# Side-chain changes in a minibinder against an alkyl hydroperoxide reductase subunit C domain protein

The target is an alkyl hydroperoxide reductase subunit C/thiol specific antioxidant domain-containing protein.

Target sequence: MRADIVPGAHFPDYELTDHTRTRRRLSELQGIDPMIVVLSRGHFCPKDHQQHLELAAFYPKIAVAYTQIVTIATDNILEINEFRSSVGAQWTFLSDSGRKVQQDLDIQEYTDPHHNPMIPHTFVLEPGLVIYKIYNGYWFWGRPSPEELRQDLREVTRKIRPDWDPGAPGLRENWEGDKTQHYPYKERR

Starting binder sequence: GLTERQREILERARRVLAEMEDTDEQWERALRIEDEVGRAGVPPEIKEGVRRAFILLFFYPDDR

In silico complex, binder last:
């Protein structure tokens, strides 16, 4: 990994082709939201497959929380489509078949010359592509759990929206009593 | 102002929020209605307020 890719730094604003053959830029995919960037070895990896199955099961909760997910894999367009479909993912997959991201981040997995994949990572990004957390998935237990991601996203949200005060005393009581208390729309007559 | 379609979507989203429980079915229902709100073209301040209201659901089960 490049020495400048650390928490508090900016993740590079890569432009890659997605699973629909559309050019996508990470900053445009993120918008004003938190983002999870998953750097995958590719469709062949059983551990990445399991990670993405878990992410797909978790997805409704993080989508409701307005978090973006992106997967970047050392796969071609056909392979990322197969991968995306096989795990039931509802988010954008980007192809790093040219190994642009792999080489720029200095994360080549030299122990697998047959696939020449990137070393798997998971990034939790604040708005502006700011790195909050890095998970190195070289070991099978280095990939984040859904609960680890949920805690990270909670901390990112507290930082970027302190006026929302999601940890304020009494919010649980409000949730149990009237979940619409903070709803911004009143019915008009 | 809001169109009639926009008002209907926002009212349905409010009901989904009011009935929300921590079950897989209810999270899928919440996702579907938020997707509809996101595509409805509502004013940005209303969209942000809906976002806030639903993000609070994400935090509650483990806020102890």
């Amino acid at each position: 990994m490049r020495a400048d890719i650390v928490p508090g730094a900016h993740f590079p604003d890569y432009e890659l082709t997605d699973h629909t053959r559309t050019r996508r830029r990470l900053s445009e995919l993120q918008g004003i939201d938190p983002m999870i960037v998953v750097l995958s070895r590719g469709h062949f990896c059983p551990k990445d497959h399991q990670q993405h199955l878990e992410l797909a099961a978790f997805y409704p909760k993080i989508a409701v929380a307005y978090t973006q997910i992106v997967t970047i894999a050392t796969d071609n367009i056909l392979e990322i489509n197969e991968f995306r479909s096989s795990v039931g993912a509802q988010w954008t997959f980007l192809s790093d078949s040219g190994r642009k991201v792999q080489q720029d981040l200095d994360i080549q997995e030299y122990t697998d010359p047959h696939h020449n994949p990137m070393i798997p990572h998971t990034f939790v990004l604040e708005p502006g592509l700011v790195i909050y957390k890095i998970y190195n998935g070289y070991w099978f237990w280095g990939r984040p759990s859904p609960e680890e991601l949920r805690q990270d996203l909670r901390e990112v949200t507290r930082k970027i929206r302190p006026d929302w005060d999601p940890g304020a005393p009494g919010l649980r009581e409000n949730w149990e009593g009237d979940k619409t208390q903070h709803y911004p729309y009143k019915e008009r007559r | 102002g809001l169109t009639e379609r926009q008002r209907e979507i926002l009212e349905r989203a409010r009901r989904v929020l009011a009935e929300m429980e921590d079950t897989d079915e209810q999270w899928e229902r919440a996702l579907r209605i938020e997707d509809e709100v996101g595509r409805a073209g509502v004013p940005p301040e209303i969209k942000e307020g809906v976002r806030r209201a639903f993000i609070l659901l994400f935090f509650y089960p483990d806020d102890r």

All structures and binding outcomes here are computed, not measured.

## The end of helix 3

The first step, D62->L, seems to help predicted binding. The binder's aspartate, at the end of helix 3, forms a salt bridge with target R150 but also lies near the like charge of target E147. Leucine instead rests against target W175, and binder D63 loses its salt bridge to target R154. Relief of repulsion and a new hydrophobic contact plausibly outweigh the lost ion pairs. L62 is carried forward.

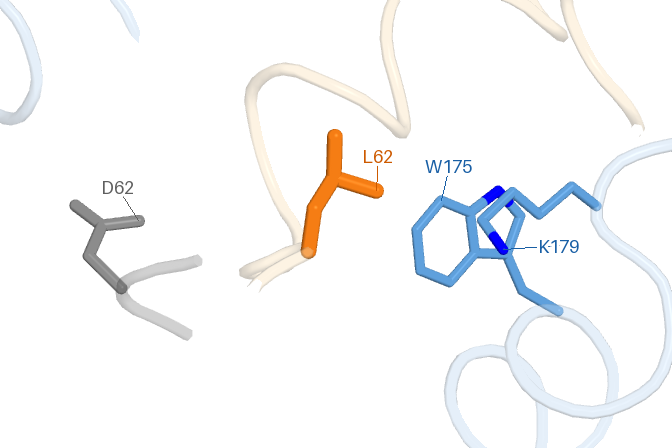
D62->L near target W175 and K179, with the old binder laid onto the new pose, the old side chain gray, the new one orange and target residues blue. Each close-up shows one of several predicted models, with close polar atoms joined by dashes; the text counts only contacts that most of the models share.

## Helix 1 and the target's C-terminal loop

In our computational screen, E11->R is predicted to leave binding unchanged. The glutamate, on binder helix 1, lies against target Y185, whereas arginine forms a salt bridge with target E187. The pair may be too solvated to contribute much, and E11 stays.

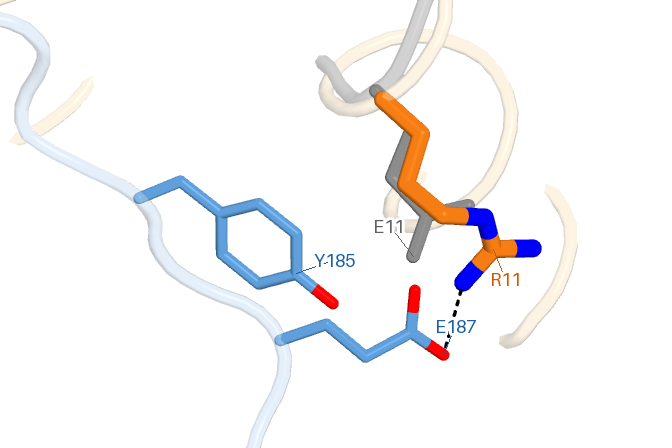
E11->R beside target Y185 and E187.

The predictions place A13->V level with the best design so far. Alanine only grazes target Y183, and the larger valine packs against it. Nearby, however, binder R14 and L17 lose contact with target T180, so gains and losses may cancel. A13 is retained.

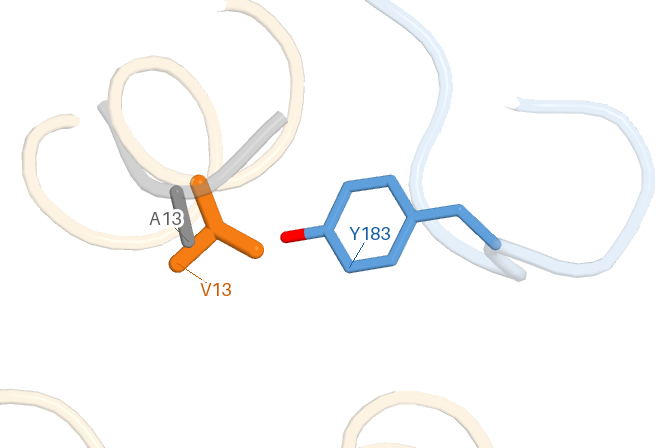
A13->V beside target Y183.

Predicted binding strength for L10->I is lower than for the best design so far. Both residues make a backbone hydrogen bond to target Y183 and touch target Y185, and isoleucine adds packing against Y183. Farther away, hydrogen bonds from binder E34 to target Y66 and from binder R52 to the backbone of target D163 disappear. The local contacts do not explain the drop, and leucine stays.

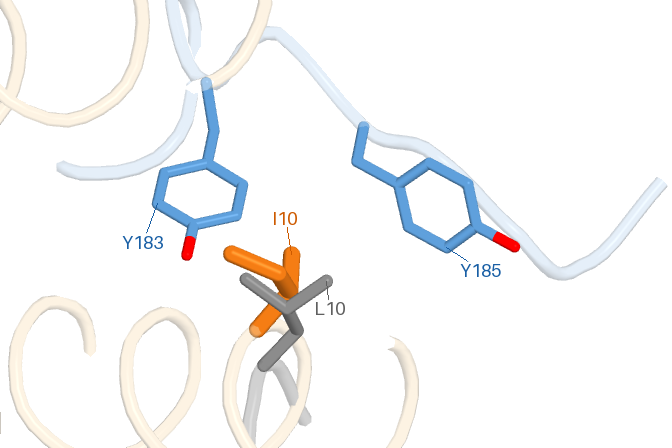
L10->I with target Y183 and Y185.

## Around the target's W175, Y185 and W164

Modelled binding is preserved under Y60->I. The tyrosine, late in binder helix 3, hydrogen bonds to the backbone of target P166 and contacts target P166, R172 and W175. Isoleucine gives up that bond but nestles against target L171, R172 and W175, which suggests that nonpolar packing suffices here. Y60 remains.

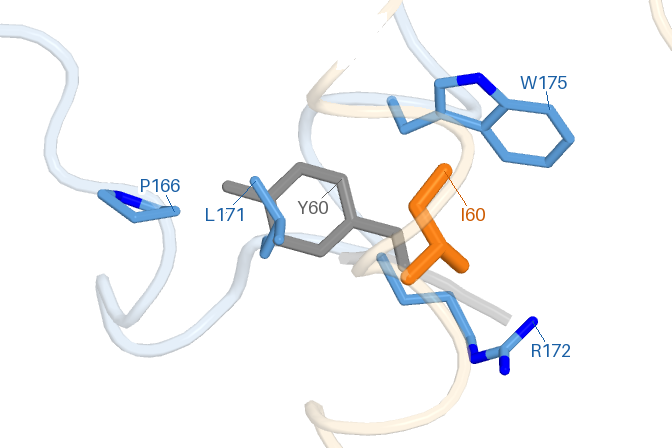
Y60->I among target P166, L171, R172 and W175.

Relative to the best design so far, L2->I does not alter the predicted association. Either isomer, in the binder's N-terminal loop, leans on target Y185, so this contact appears indifferent to where the side chain branches. The mutation is set aside.

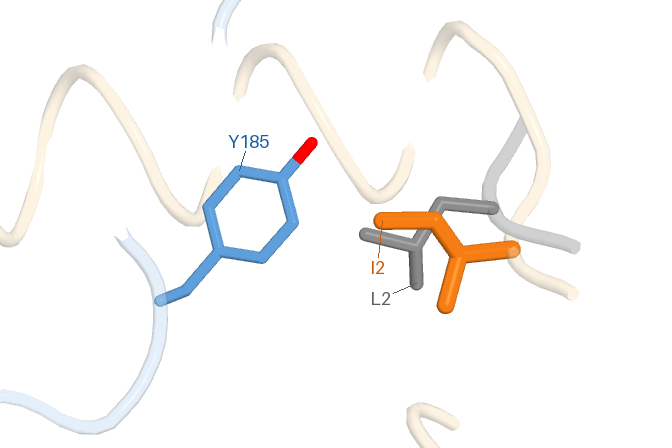
L2->I beside target Y185.

The E48->Y mutation seems to do nothing for predicted binding. On binder helix 3, glutamate pairs with target R161 and lies against target W164. Tyrosine loses the salt bridge and only brushes the tryptophan, while binder L56 picks up target L171. Either the ion pair is worth little or the new packing compensates. E48 stays.

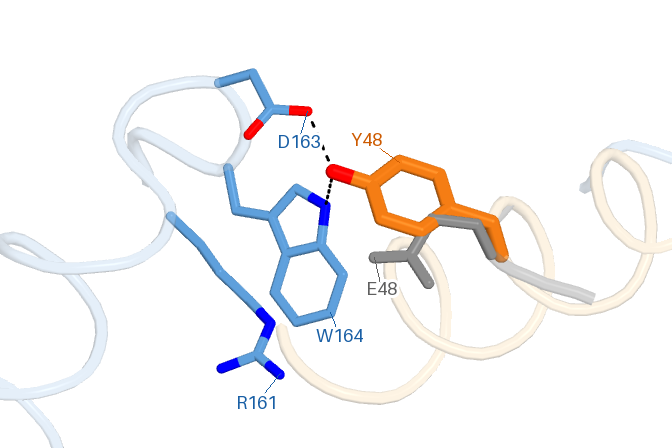
E48->Y with target R161, D163 and W164.

## Helix 2 and the patch around target V64

E34->K is predicted to strengthen binding. The glutamate on binder helix 2 touches only target Y66, to which it hydrogen bonds. Lysine gives up that bond but stretches across target A63, V64 and Y66, and binder L31 also gains contact with V64.

Lysine's run of methylene groups probably suits this nonpolar patch. A target helix also ends here, and the free carbonyls at a helix C-terminus generally favor a positive charge over a negative one. K34 joins L62 in the best design so far.

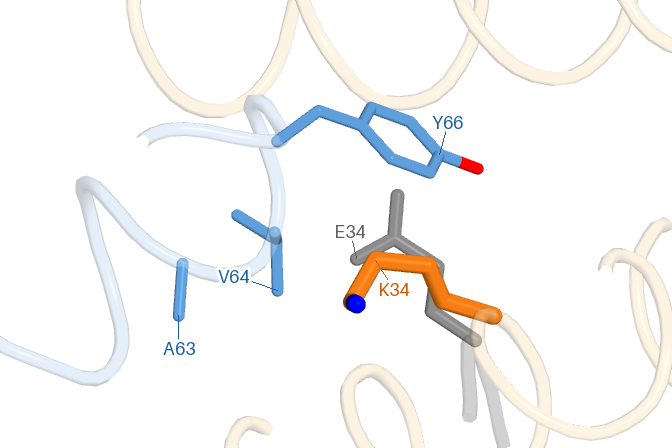
E34->K with target A63, V64 and Y66.

## Along helix 3

The calculation puts Y60->L level with the best design so far. Like isoleucine earlier, leucine cannot make the tyrosine's hydrogen bond to the backbone of target P166, yet it covers target L171, R172 and W175. An aromatic ring appears unnecessary, but with no gain the tyrosine is kept.

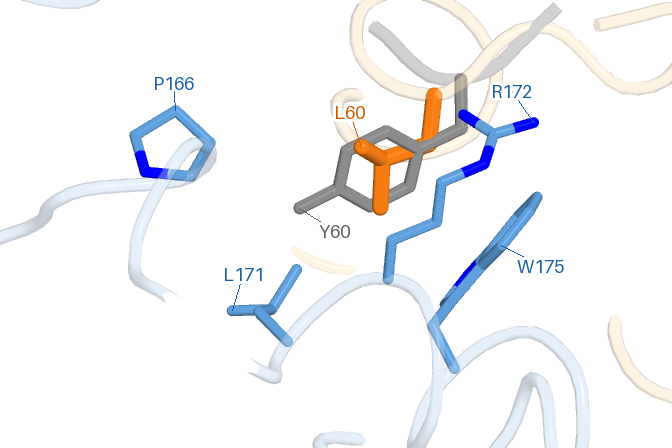
Y60->L among target P166, L171, R172 and W175.

Computed binding strength for R52->W is about that of the best design so far. The binder's arginine touches target W164 and has mixed electrostatics, pairing with target D163 while sitting near target R161. Tryptophan removes both the attraction and the repulsion and spreads over target T157, R161 and W164. The trade looks even, and R52 stays.

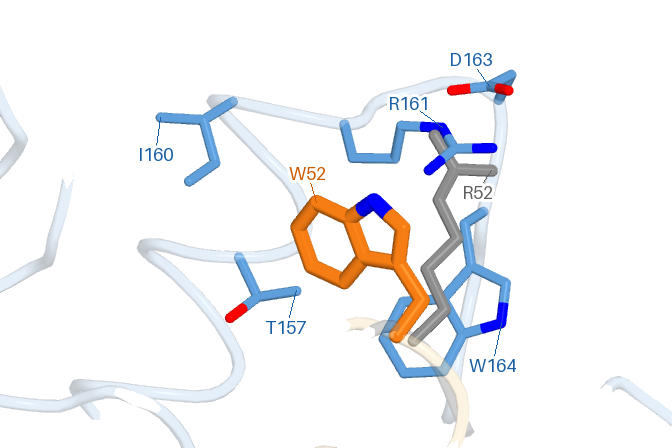
R52->W with target T157, I160, R161, D163 and W164.

Binding is expected to be preserved under Y60->F. This step removes only the hydroxyl, and with it the hydrogen bond to target P166, while the ring still meets target L171, R172 and W175. All three replacements thus suggest that the bond is dispensable. Y60 is again retained.

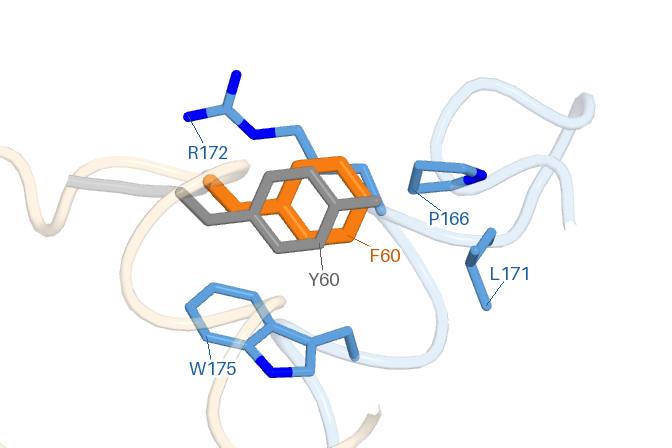
Y60->F among target P166, L171, R172 and W175.

## Helix 1 against target Y185

Compared with the best design so far, E11->W leaves the modelled association unchanged. In the current structure, the binder's glutamate touches target Y185 and lies near the like charge of target E187. Tryptophan removes that repulsion, keeps Y185 and reaches target R188. Neither charge reversal nor bulk helps, so the position is probably peripheral, and E11 stays.

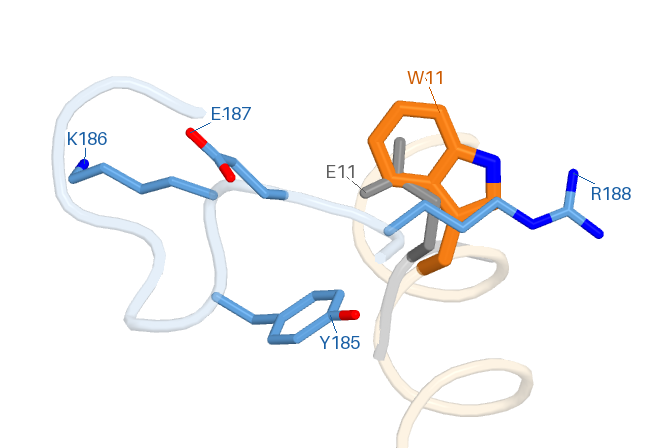
E11->W with target Y185, K186, E187 and R188.

The L10->V mutation seems to make no difference to predicted binding. Valine keeps the backbone hydrogen bond to target Y183 and contacts both that residue and target Y185, just as isoleucine does. Both are beta-branched, so branching alone cannot account for isoleucine's poorer result, though that step also differs in lacking K34. L10 is kept.

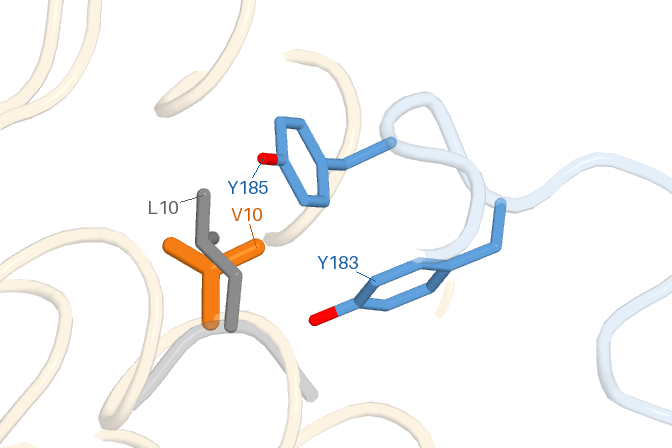
L10->V with target Y183 and Y185.

R7->K comes out level with the best design so far in the predictions. Both long, positive side chains lie against target Y185. Binder R14 loses its hydrogen bond to target T180 at no evident cost, and R7 stays.

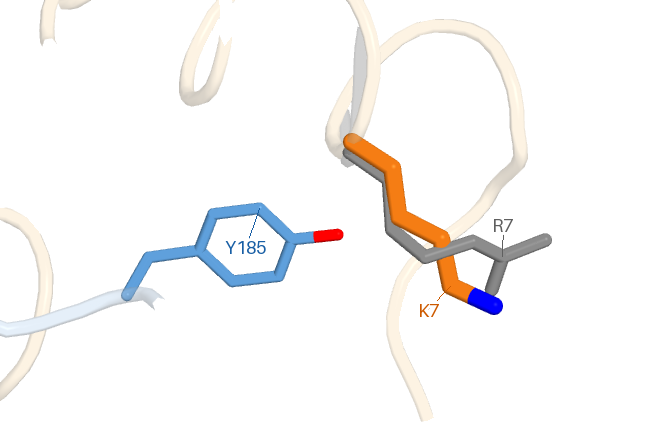
R7->K beside target Y185.

## The binder's ends at target W175 and Y185

Predicted binding strength for P61->L is far higher than for the best design so far. The proline, in the last turn of binder helix 3, hardly reaches target R154 and R172, whereas leucine packs against target W175. Binder E48 and R51 also gain contact with target W164, and binder M20 gains a backbone hydrogen bond to target K179.

Leucine offers the indole a larger hydrophobic surface and restores the backbone NH that proline lacks, which may let the helix end seat better. This step cannot separate the two effects. L61 is carried forward with K34 and L62.

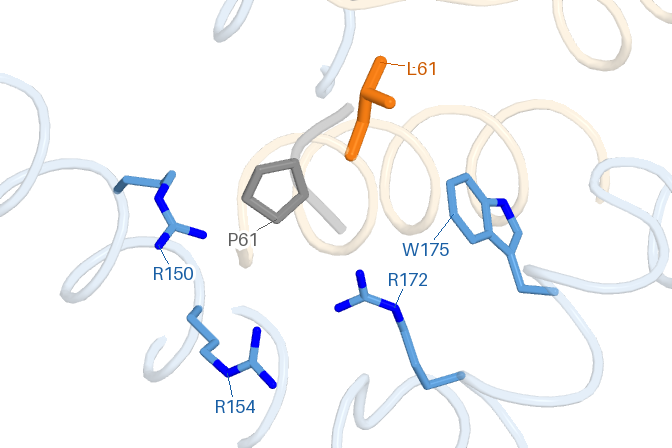
P61->L with target R150, R154, R172 and W175.

On this new background, R7->K does not alter the predicted association. Lysine again reproduces the arginine's contact with target Y185, so the two appear interchangeable, and R7 remains.

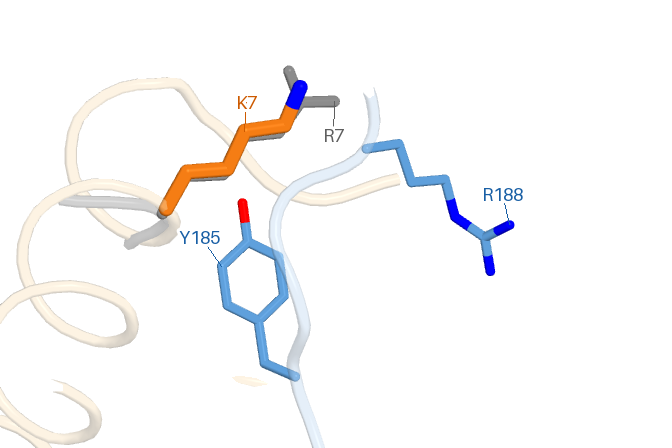
R7->K with target Y185 and R188.

## The whole interface

The best design overall is E34->K/P61->L/D62->L. It is predicted to bind far better than the start, and its interface is modelled with confidence.

Final binder sequence: GLTERQREILERARRVLAEMEDTDEQWERALRIKDEVGRAGVPPEIKEGVRRAFILLFFYLLDR

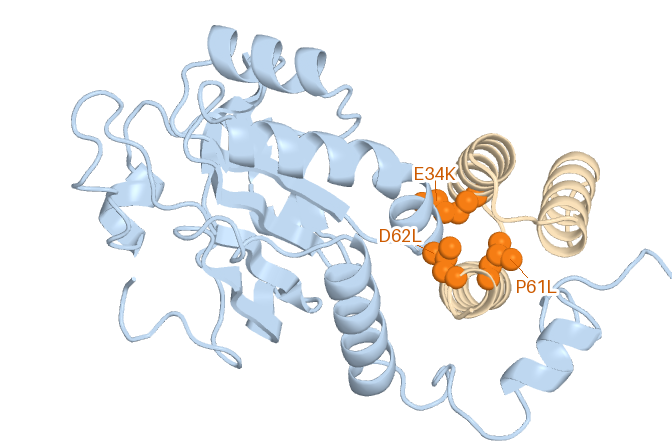
The final complex, with the target pale blue, the binder pale orange and the side chains of E34->K/P61->L/D62->L as orange spheres.

The predictions favor a hydrophobic face on binder helix 3. Binder F54 covers target V64, binder I55 meets target A65 and W164, and binder F58 and F59 both lie against target R150 and L153. Binder W27 and L31 add packing from helix 2, while binder D22 and R51 form salt bridges with target K61 and D33, respectively. These positions are never varied, so their importance is inferred from contacts alone.

At the end of helix 3, the predictions favor leucine over proline at binder position 61 and over aspartate at 62. In the final model L61 covers target W175, while L62 now lies along target K61 and R150, so its benefit may owe more to removing the acid than to any one contact. Binder position 60 accepts every sizeable aromatic or aliphatic residue tried. At binder position 34, lysine is favored over glutamate, and in the final model it packs against target V64 and Y66 and hydrogen bonds to the backbone of target A63.

Binder helix 1 rests on target Y183 and Y185 and tolerates most changes tried, though isoleucine at position 10 is best avoided. Adding a salt bridge at binder position 11, or trading one for an aromatic ring at 48 or 52, brings no predicted gain. What the predictions reward is aliphatic surface at the end of helix 3 and a long, positive side chain beside target A63 and V64.